Nanobody variants against a Streptomyces DUF7683 protein

The target is a DUF7683 domain-containing protein from Streptomyces, or possibly one domain of it. The site combines a stretch of beta sheet with neighboring loops and part of a helix. The binder is a nanobody (VHH) of 123 residues.

Target sequence: MRFLISRYANGADTPDSVADVFALSVDDASELLGIPPARITDVYPLKGAQADAFRRLTGIGLDLDRYEYFLEAEAD

Starting binder sequence: ELQLVESGGGLVQAGGSLTVSCAASGFTLSSYQMGWSRQAPGKERELVAAIYTDGRTTYADTVKGRFTISRDNAKNTLYLQMNSLKPEDTAMYYCAASFIRSSDLIVDWYGYWGQGTQVTVSG

This is the structural model for those sequences.
Amino acid sequence: MRFLISRYANGADTPDSVADVFALSVDDASELLGIPPARITDVYPLKGAQADAFRRLTGIGLDLDRYEYFLEAEAD
Amino acid sequence: ELQLVESGGGLVQAGGSLTVSCAASGFTLSSYQMGWSRQAPGKERELVAAIYTDGRTTYADTVKGRFTISRDNAKNTLYLQMNSLKPEDTAMYYCAASFIRSSDLIVDWYGYWGQGTQVTVSG
């Protein structure tokens, strides 16, 4: 399982960037999302506390005024 | 503690060359996507070069052909060689590291930054 983050400018229907969050383990994602590892199967918005946890894990501050961000789990 | 420390900035005449360096500590820089950004007074930061874990490099159009990003894994050090410098290259230059991987030159994907080194190009 790997994770992609996508960001959308407000009002956009396509992302302006998608990145591989290769440093994020499934346990990190479980803690960040508040979802048990076995139930992480979908696309999840990152805002509020999820954005804070993401910054703690990656150093990346999400600009929620300009963008919407989504974390997507990909099964392999 | 994860640290990035830039050095080698200074005053250079237009058409000249300069190399800036970034010493990394607390992590192995070749395991991460690394980049150089710059910020001129009154401008937003822009990412000018990136080097990926596999050694591929990408450059902004404004510096392509003039700037070269490289790394010395034994010294855990990132470099930016700047040739044919122009007054518009005057900026604070920052080393950056990302724990995510993206093919885009997007400064916002970099979570760790140094303090910067000033490069001033006089005409």
């Amino acid at each position: 399982m790997r994770f992609l983050i996508s960001r959308y400018a407000n009002g956009a229907d396509t992302p302006d960037s998608v990145a591989d969050v290769f440093a994020l383990s499934v346990d990190d994602a479980s803690e960040l999302l508040g979802i048990p590892p076995a139930r992480i199967t979908d696309v999840y918005p990152l805002k509020g506390a999820q954005a804070d946890a993401f910054r703690r894990l990656t150093g990346i501050g999400l600009d929620l005024d300009r963008y919407e961000y989504f974390l997507e789990a990909e099964a392999d | 503690e994860l640290q990035l420390v830039e050095s080698g900035g200074g005053l250079v005449q237009a058409g000249g060359s300069l190399t800036v360096s970034c010493a990394a500590s607390g992590f192995t820089l070749s395991s991460y996507q690394m980049g150089w950004s710059r910020q001129a007074p009154g401008k937003e930061r822009e990412l000018v070069a990136a080097i990926y874990t596999d050694g591929r490099t990408t450059y902004a159009d404004t510096v392509k052909g003039r700037f070269t990003i490289s790394r010395d894994n034994a010294k855990n050090t990132l470099y930016l060689q700047m040739n044919s410098l122009k007054p518009e290259d005057t900026a604070m230059y920052y080393c950056a590291a990302s724990f995510i991987r993206s093919s885009d030159l997007i400064v916002d994907w970099y979570g760790y930054w140094g303090q910067g080194t000033q490069v001033t190009v006089s005409g």

All complexes here are modeled, and every binding outcome is predicted rather than measured. Numbering is sequential along each chain, not by an antibody scheme. Edits are always in the binder, whose positions 99 to 112 lie in its CDR3 loop. Each mutant is made from and compared with the parent sequence, the best design so far, and its edits carry forward only if it becomes the new parent.

1. Up, down, or flat: binding after F99L+I106P? In the parent sequence, F99 rests against target A23 and I106 against target R7. Prediction: Far down. No reliable bound arrangement emerges. Proline restricts the backbone and may distort CDR3, but its effect cannot be separated from that of F99L.

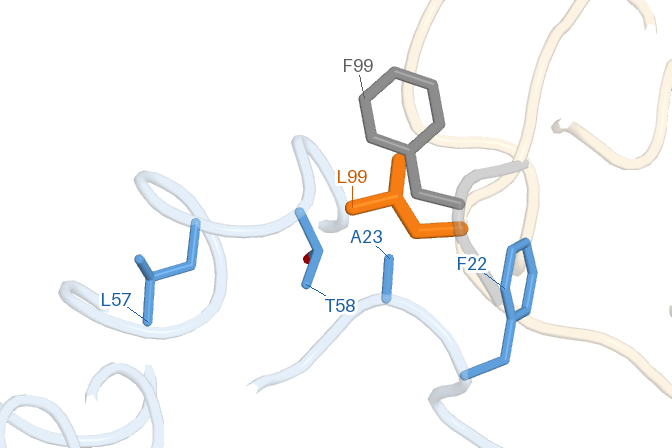
F99L near target F22, A23, L57 and T58, with the old side chain gray, the new one orange and target residues blue. Dashes in these pictures mark polar contacts in a single prediction; the text counts only contacts that most of the models share.

2. Tighter or looser binding after F99E+D104S+G111W? F99 contacts target A23, D104 hydrogen-bonds to target S17, and G111 grazes target T58, G59 and I60. Prediction: Much looser. The binder's placement is uncertain. Tryptophan may be too bulky for the glycine's place, and the shorter serine may not reach target S17.

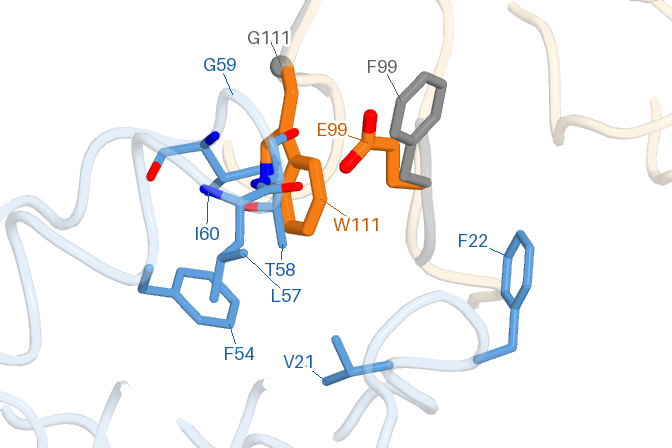
F99E+G111W overlaid on the parent's pose, near target F22, L57, T58 and I60.

3. What happens to binding when the binder carries F99E+R101K? F99 touches target A23, while R101 lies against target F22 and holds target D20 through a salt bridge and a backbone-to-backbone hydrogen bond. Prediction: Binding probably stays level, and the parent stands. E99 still touches A23, and K101 keeps the backbone bond and F22 contact without the salt bridge. Y112 gains a hydrogen bond to the target T58 backbone, while W109 loses target I60. The salt bridge appears dispensable, though other shifts could offset its loss.

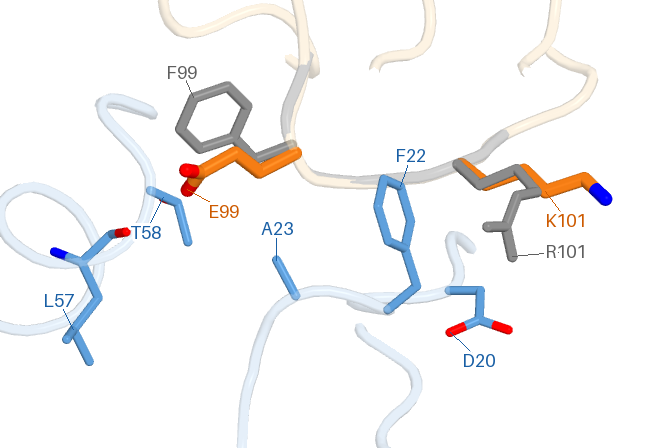
F99E+R101K beside target D20, F22, A23 and T58.

4. What is the effect of S102N+D108F+G111S on binding, in brief? S102 sits against target A19, D108 forms a salt bridge with target R7, and G111 skims target T58 to I60. Prediction: Strongly negative. The model gives no dependable complex. Phenylalanine cannot pair with arginine's charge as aspartate does, a plausible cost, although either other edit may contribute.

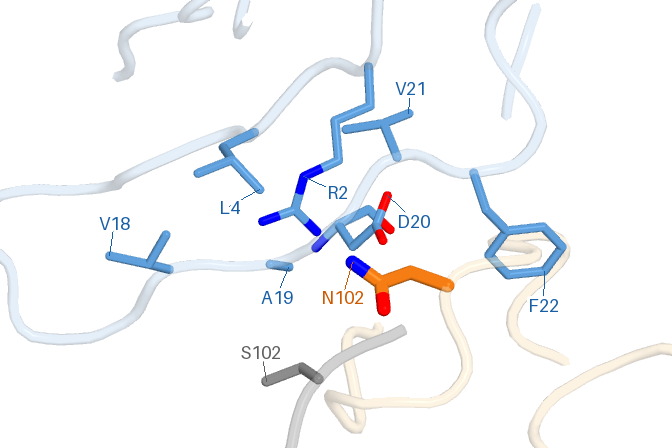
S102N overlaid on the parent's pose, near target V18, A19 and D20.

5. Keep, cut, or indifferent: what is the call on S102Y+I106W? S102 contacts target A19, and I106 leans on target R7. Prediction: Cut; binding worsens. The new contacts cannot be assigned with confidence. Both edits introduce large rings, which may crowd the loop where it meets the target's sheet.

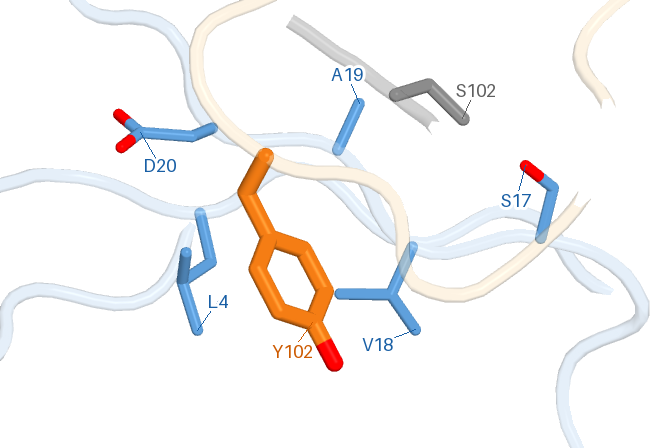
S102Y overlaid on the parent's pose, along target S17 to D20.

6. Imagine a binder that differs from the parent sequence only by F99L+D104G: how would its affinity compare? F99 meets target A23, and D104 hydrogen-bonds to target S17. Prediction: Lower affinity. How this mutant sits is unclear. Glycine has no side chain to offer S17 and may loosen the loop, but F99L could share the blame.

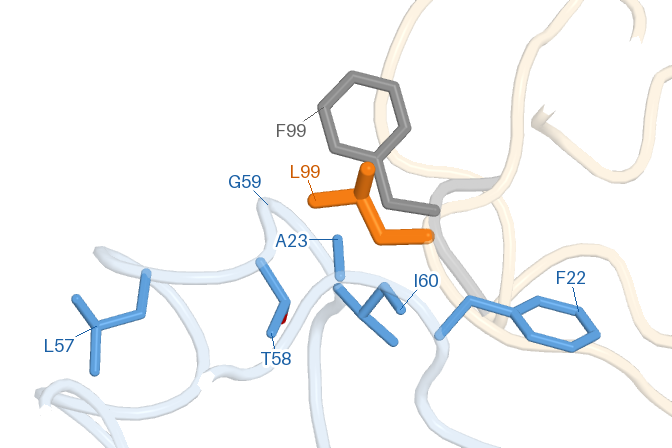
F99L with target F22, A23 and L57 to I60.

7. Is binding up, down, or flat after I100M+S102Y+G111L? I100 nestles among target A19, V21 and I60, S102 touches target A19, and G111 brushes target T58 to I60. Prediction: Sharply down. No convincing fit is found. Enlarging both small residues may obstruct the loop's approach, while methionine's own effect is unknown.

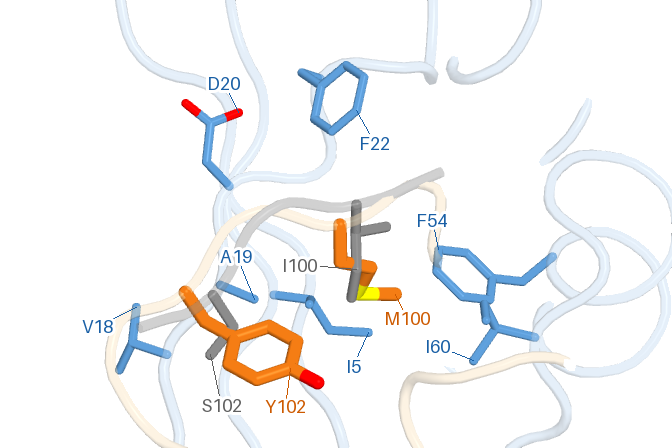
I100M+S102Y near target V18, A19, F54 and I60.

8. Does I100L+W109V make binding tighter or looser? I100 contacts target A19, V21 and I60. W109 spreads across target I5, R7, S17, A19, I60 and Y69 and hydrogen-bonds to S17. Prediction: Far looser. The complex is poorly defined. Valine has neither tryptophan's broad ring nor its side-chain hydrogen-bond donor, making it a likelier cause than the conservative leucine edit.

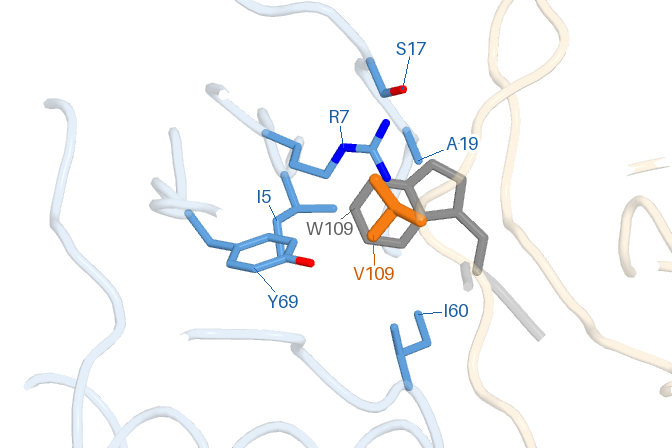
W109V among target I5, R7, S17, A19, I60 and Y69.

9. What happens to binding with I100L+R101F? I100 sits among target A19, V21 and I60. R101 touches target F22 and makes a salt bridge and backbone hydrogen bond with target D20. Prediction: Binding probably improves greatly, and this becomes the parent sequence. L100 retains the isoleucine's partners and also reaches target F54. F101 keeps the backbone bond and lies against target D20 and F22. S102 gains a hydrogen bond to the target V18 backbone, while W109 loses target I60. Leucine branches farther from the backbone and may fit this hydrophobic patch better, though this mutant alone cannot divide the credit.

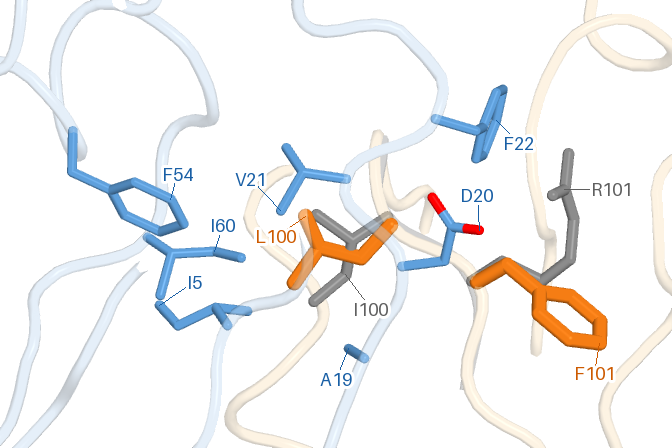
I100L+R101F with target A19 to F22, F54 and I60.

10. In brief, how does F99H+L100Y+Y110M affect binding? F99 now only skims target D20 to A23, L57 and T58. L100 contacts target A19, V21, F54 and I60, and Y110 grazes that same I60. Prediction: Strongly negative. No trustworthy arrangement results. Tyrosine at 100 may be too large and polar for the hydrophobic patch, though the other edits cloud that reading.

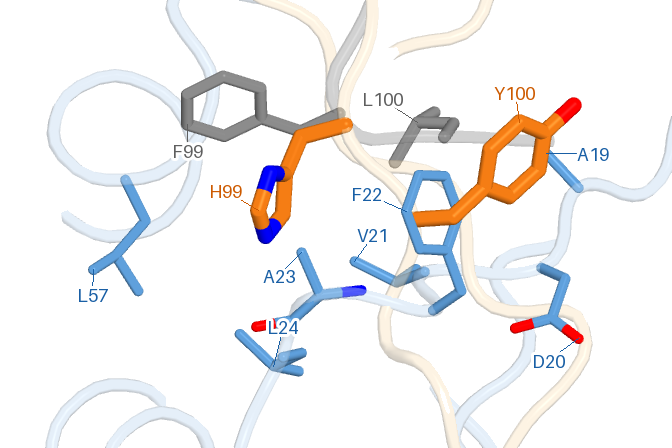
F99H+L100Y overlaid on the parent's pose, near target A19 to A23 and L57.

11. What is the call on T58N+F101R: keep, cut, or indifferent? The binder's own T58, in CDR2, has no lasting target contact. F101 touches target D20 and F22 and bonds to the D20 backbone. Prediction: Indifferent; binding is about flat, so the parent stays. R101 preserves the backbone bond and F22 contact. An aromatic ring therefore seems unnecessary here, which points to I100L as the main source of the gain in mutant 9.

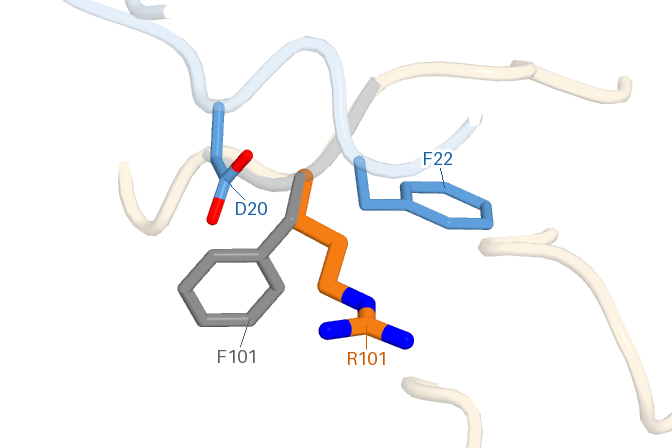
F101R beside target D20 and F22.

12. Suppose the only differences from the parent sequence are D104N+G111I: how does affinity compare? D104 hydrogen-bonds to target S17, and G111 lightly meets target T58 to I60. Prediction: Much lower affinity. The binding geometry is unresolved. Asparagine can still form hydrogen bonds, so crowding by isoleucine is plausible, but losing the aspartate's charge could matter too.

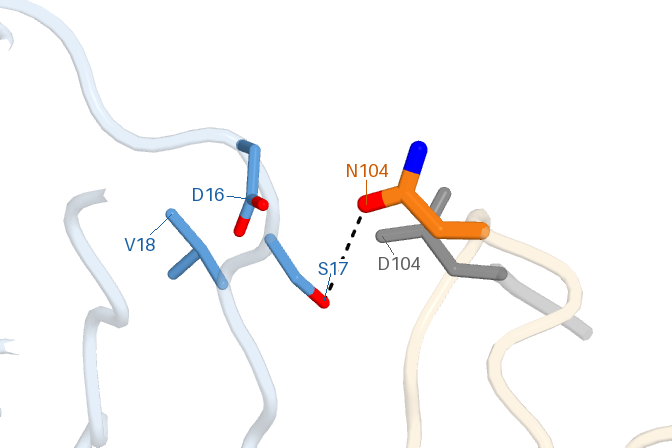
D104N beside target D16, S17 and V18.

13. Up, down, or flat: binding after Q33T+F99M? Binder Q33, in CDR1, makes no steady contact, and F99 only brushes target D20 to A23, L57 and T58. Prediction: Up, making this the parent sequence. M99 forms a backbone-to-backbone hydrogen bond with target F22 and rests on target A23 and T58. Binder T33 grazes target F22, binder T53 in CDR2 settles against it, and Y112 bonds to the target T58 backbone. A slimmer residue at 99 may let the backbones approach, although Q33T may also help.

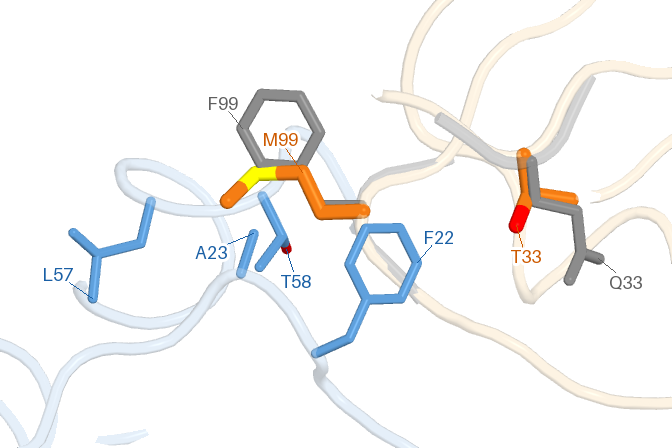
Q33T+F99M near target F22, A23, L57 and T58.

14. Tighter or looser after L100V+W109F? In this parent, L100 touches target A19, V21 and I60. W109 covers target I5, R7, S17, A19 and Y69 and hydrogen-bonds to S17. Prediction: Much looser. The binder cannot be placed reliably. Both replacements are hydrophobic but smaller, so they may leave gaps, and phenylalanine lacks tryptophan's ring NH.

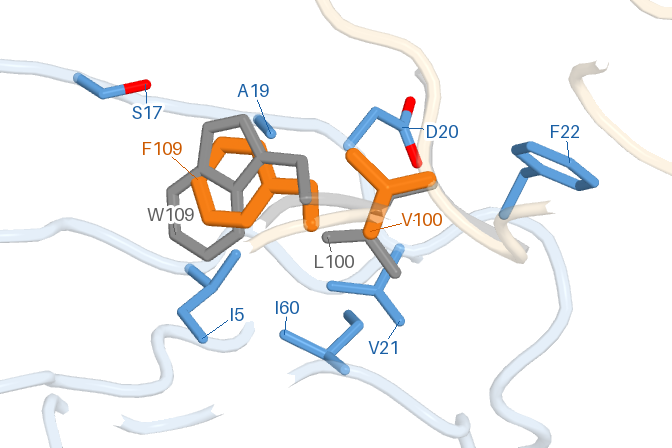
L100V+W109F among target I5, S17, A19, V21 and I60.

15. What becomes of binding when the binder carries M99N+F101R+G111N? M99 bonds to the target F22 backbone and touches target A23 and T58. F101 bonds to the target D20 backbone and touches D20 and F22, while G111 skims target T58 to I60. Prediction: Binding probably deteriorates. N99 keeps A23 but loses the F22 bond. Both asparagines hydrogen-bond to the target T58 backbone, and R101 forms a salt bridge with D20. N111 presses on target G59 and I60, while Y112 loses its hold on target T58 and G59. The new polar contacts seem not to repay these losses.

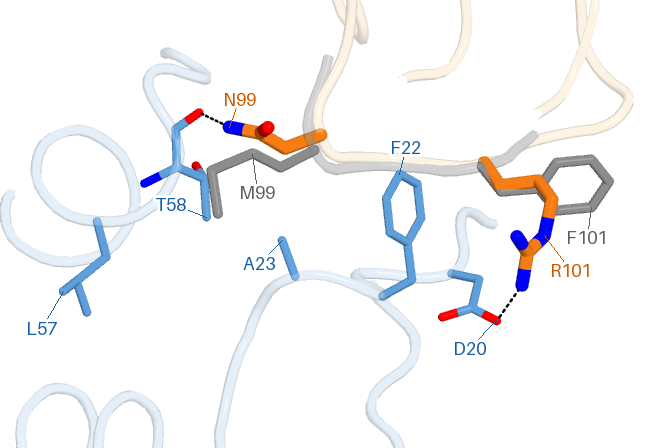
M99N+F101R near target D20, F22, A23 and T58.

16. What is the effect of R56S+M99V+F101R? Binder R56, in CDR2, has no stable target contact. M99 touches target A23 and T58, F101 touches target D20 and F22, and they bond to the F22 and D20 backbones respectively. Prediction: Positive, so this becomes the parent sequence. V99 keeps methionine's contacts, R101 keeps the backbone bond and F22 contact, and binder S56 still has no steady partner. L100 adds target F54 and T58. Compact, strand-favoring valine may help seat the neighboring leucine, but its contribution is not isolated.

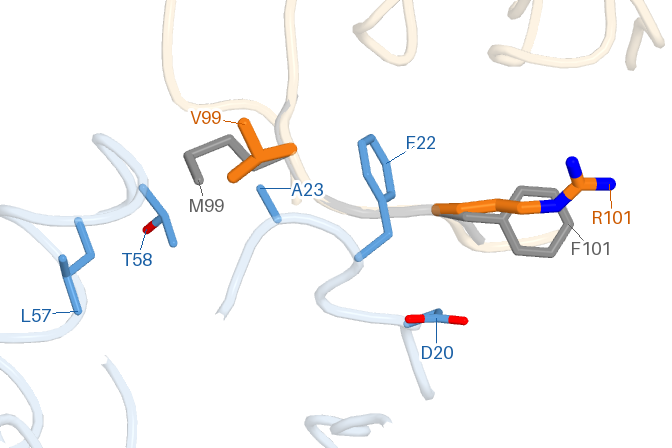
M99V+F101R near target D20, F22, A23 and T58.

17. Keep, cut, or indifferent on S102L+W109Y? S102 touches target A19 and hydrogen-bonds to the target V18 backbone. W109 spans target I5, R7, S17, A19 and Y69, bonding to S17. Prediction: Cut; binding worsens greatly. No credible complex forms in the model. Leucine lacks serine's hydroxyl and tyrosine differs from tryptophan in shape, so either edit could weaken the grip on the sheet.

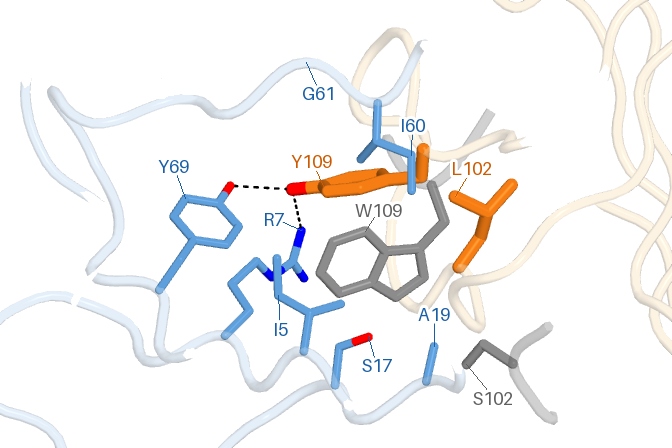
S102L+W109Y near target I5, R7, S17, A19 and Y69.

18. Imagine the parent sequence with R101Y+D104T+G111N: how would its affinity compare? R101 bonds to the target D20 backbone and touches target F22, D104 touches and hydrogen-bonds to target S17, and G111 grazes target T58 to I60. Prediction: Much lower affinity. Y101 keeps arginine's contacts. T104 touches S17 without the hydrogen bond, though S102 gains one there. N111 bonds to the target T58 backbone and presses on target G59 and I60. Meanwhile V99 loses its bond to target F22, and L100 loses target F54 and T58. As in mutant 15, a side chain at 111 may shift the loop at the expense of other contacts.

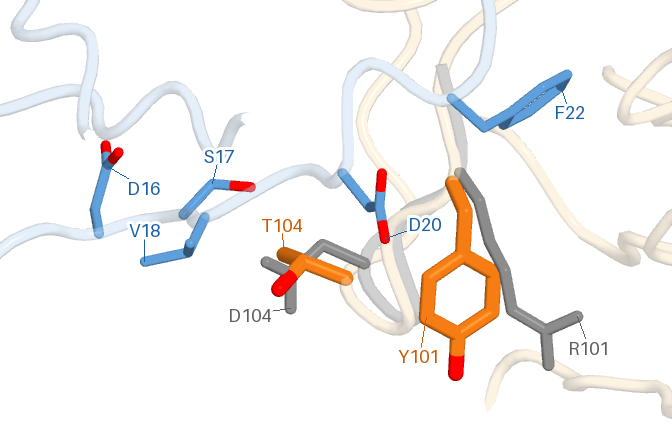
R101Y+D104T beside target S17, D20 and F22.

The best design overall is mutant 16, predicted to bind far better than the start. It carries Q33T+R56S+F99V+I100L, with position 101 back at its starting arginine.

Final binder sequence: ELQLVESGGGLVQAGGSLTVSCAASGFTLSSYTMGWSRQAPGKERELVAAIYTDGSTTYADTVKGRFTISRDNAKNTLYLQMNSLKPEDTAMYYCAASVLRSSDLIVDWYGYWGQGTQVTVSG

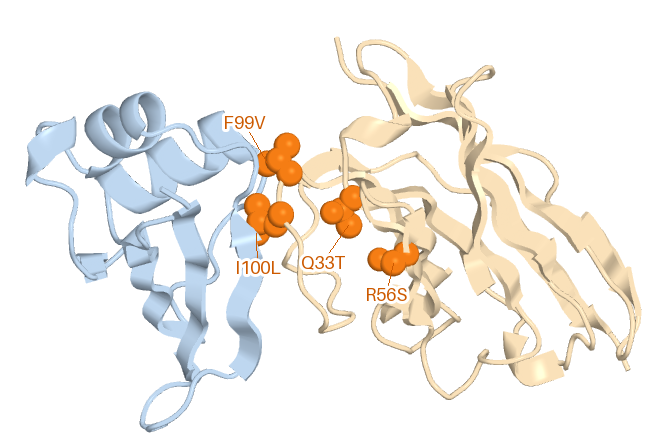
The whole final complex, with the target pale blue, the binder pale orange and side chains that differ from the start as orange spheres.

What does this target want from a binder? The predictions favor a CDR3 that runs along target S17 to A23, with binder positions 99 and 101 making backbone hydrogen bonds to target F22 and D20. Valine or methionine at 99 appears in the best designs, and leucine at 100 seems to suit the hydrophobic patch of target A19, V21, F54 and I60. Position 101 accepts arginine, lysine or phenylalanine against target F22, with no apparent need for a salt bridge.

They also favor keeping the broad ring of W109 on the sheet, small polar S102 by the target V18 backbone, acidic D104 and D108 by target S17 and R7, and aromatic Y112 on target T58 and G59. Smaller residues at 109, larger ones at 102, proline or tryptophan at 106, and replacements of D104, D108 or G111 are best avoided. Every mutant with such an edit is predicted to bind worse, although each carries other edits as well.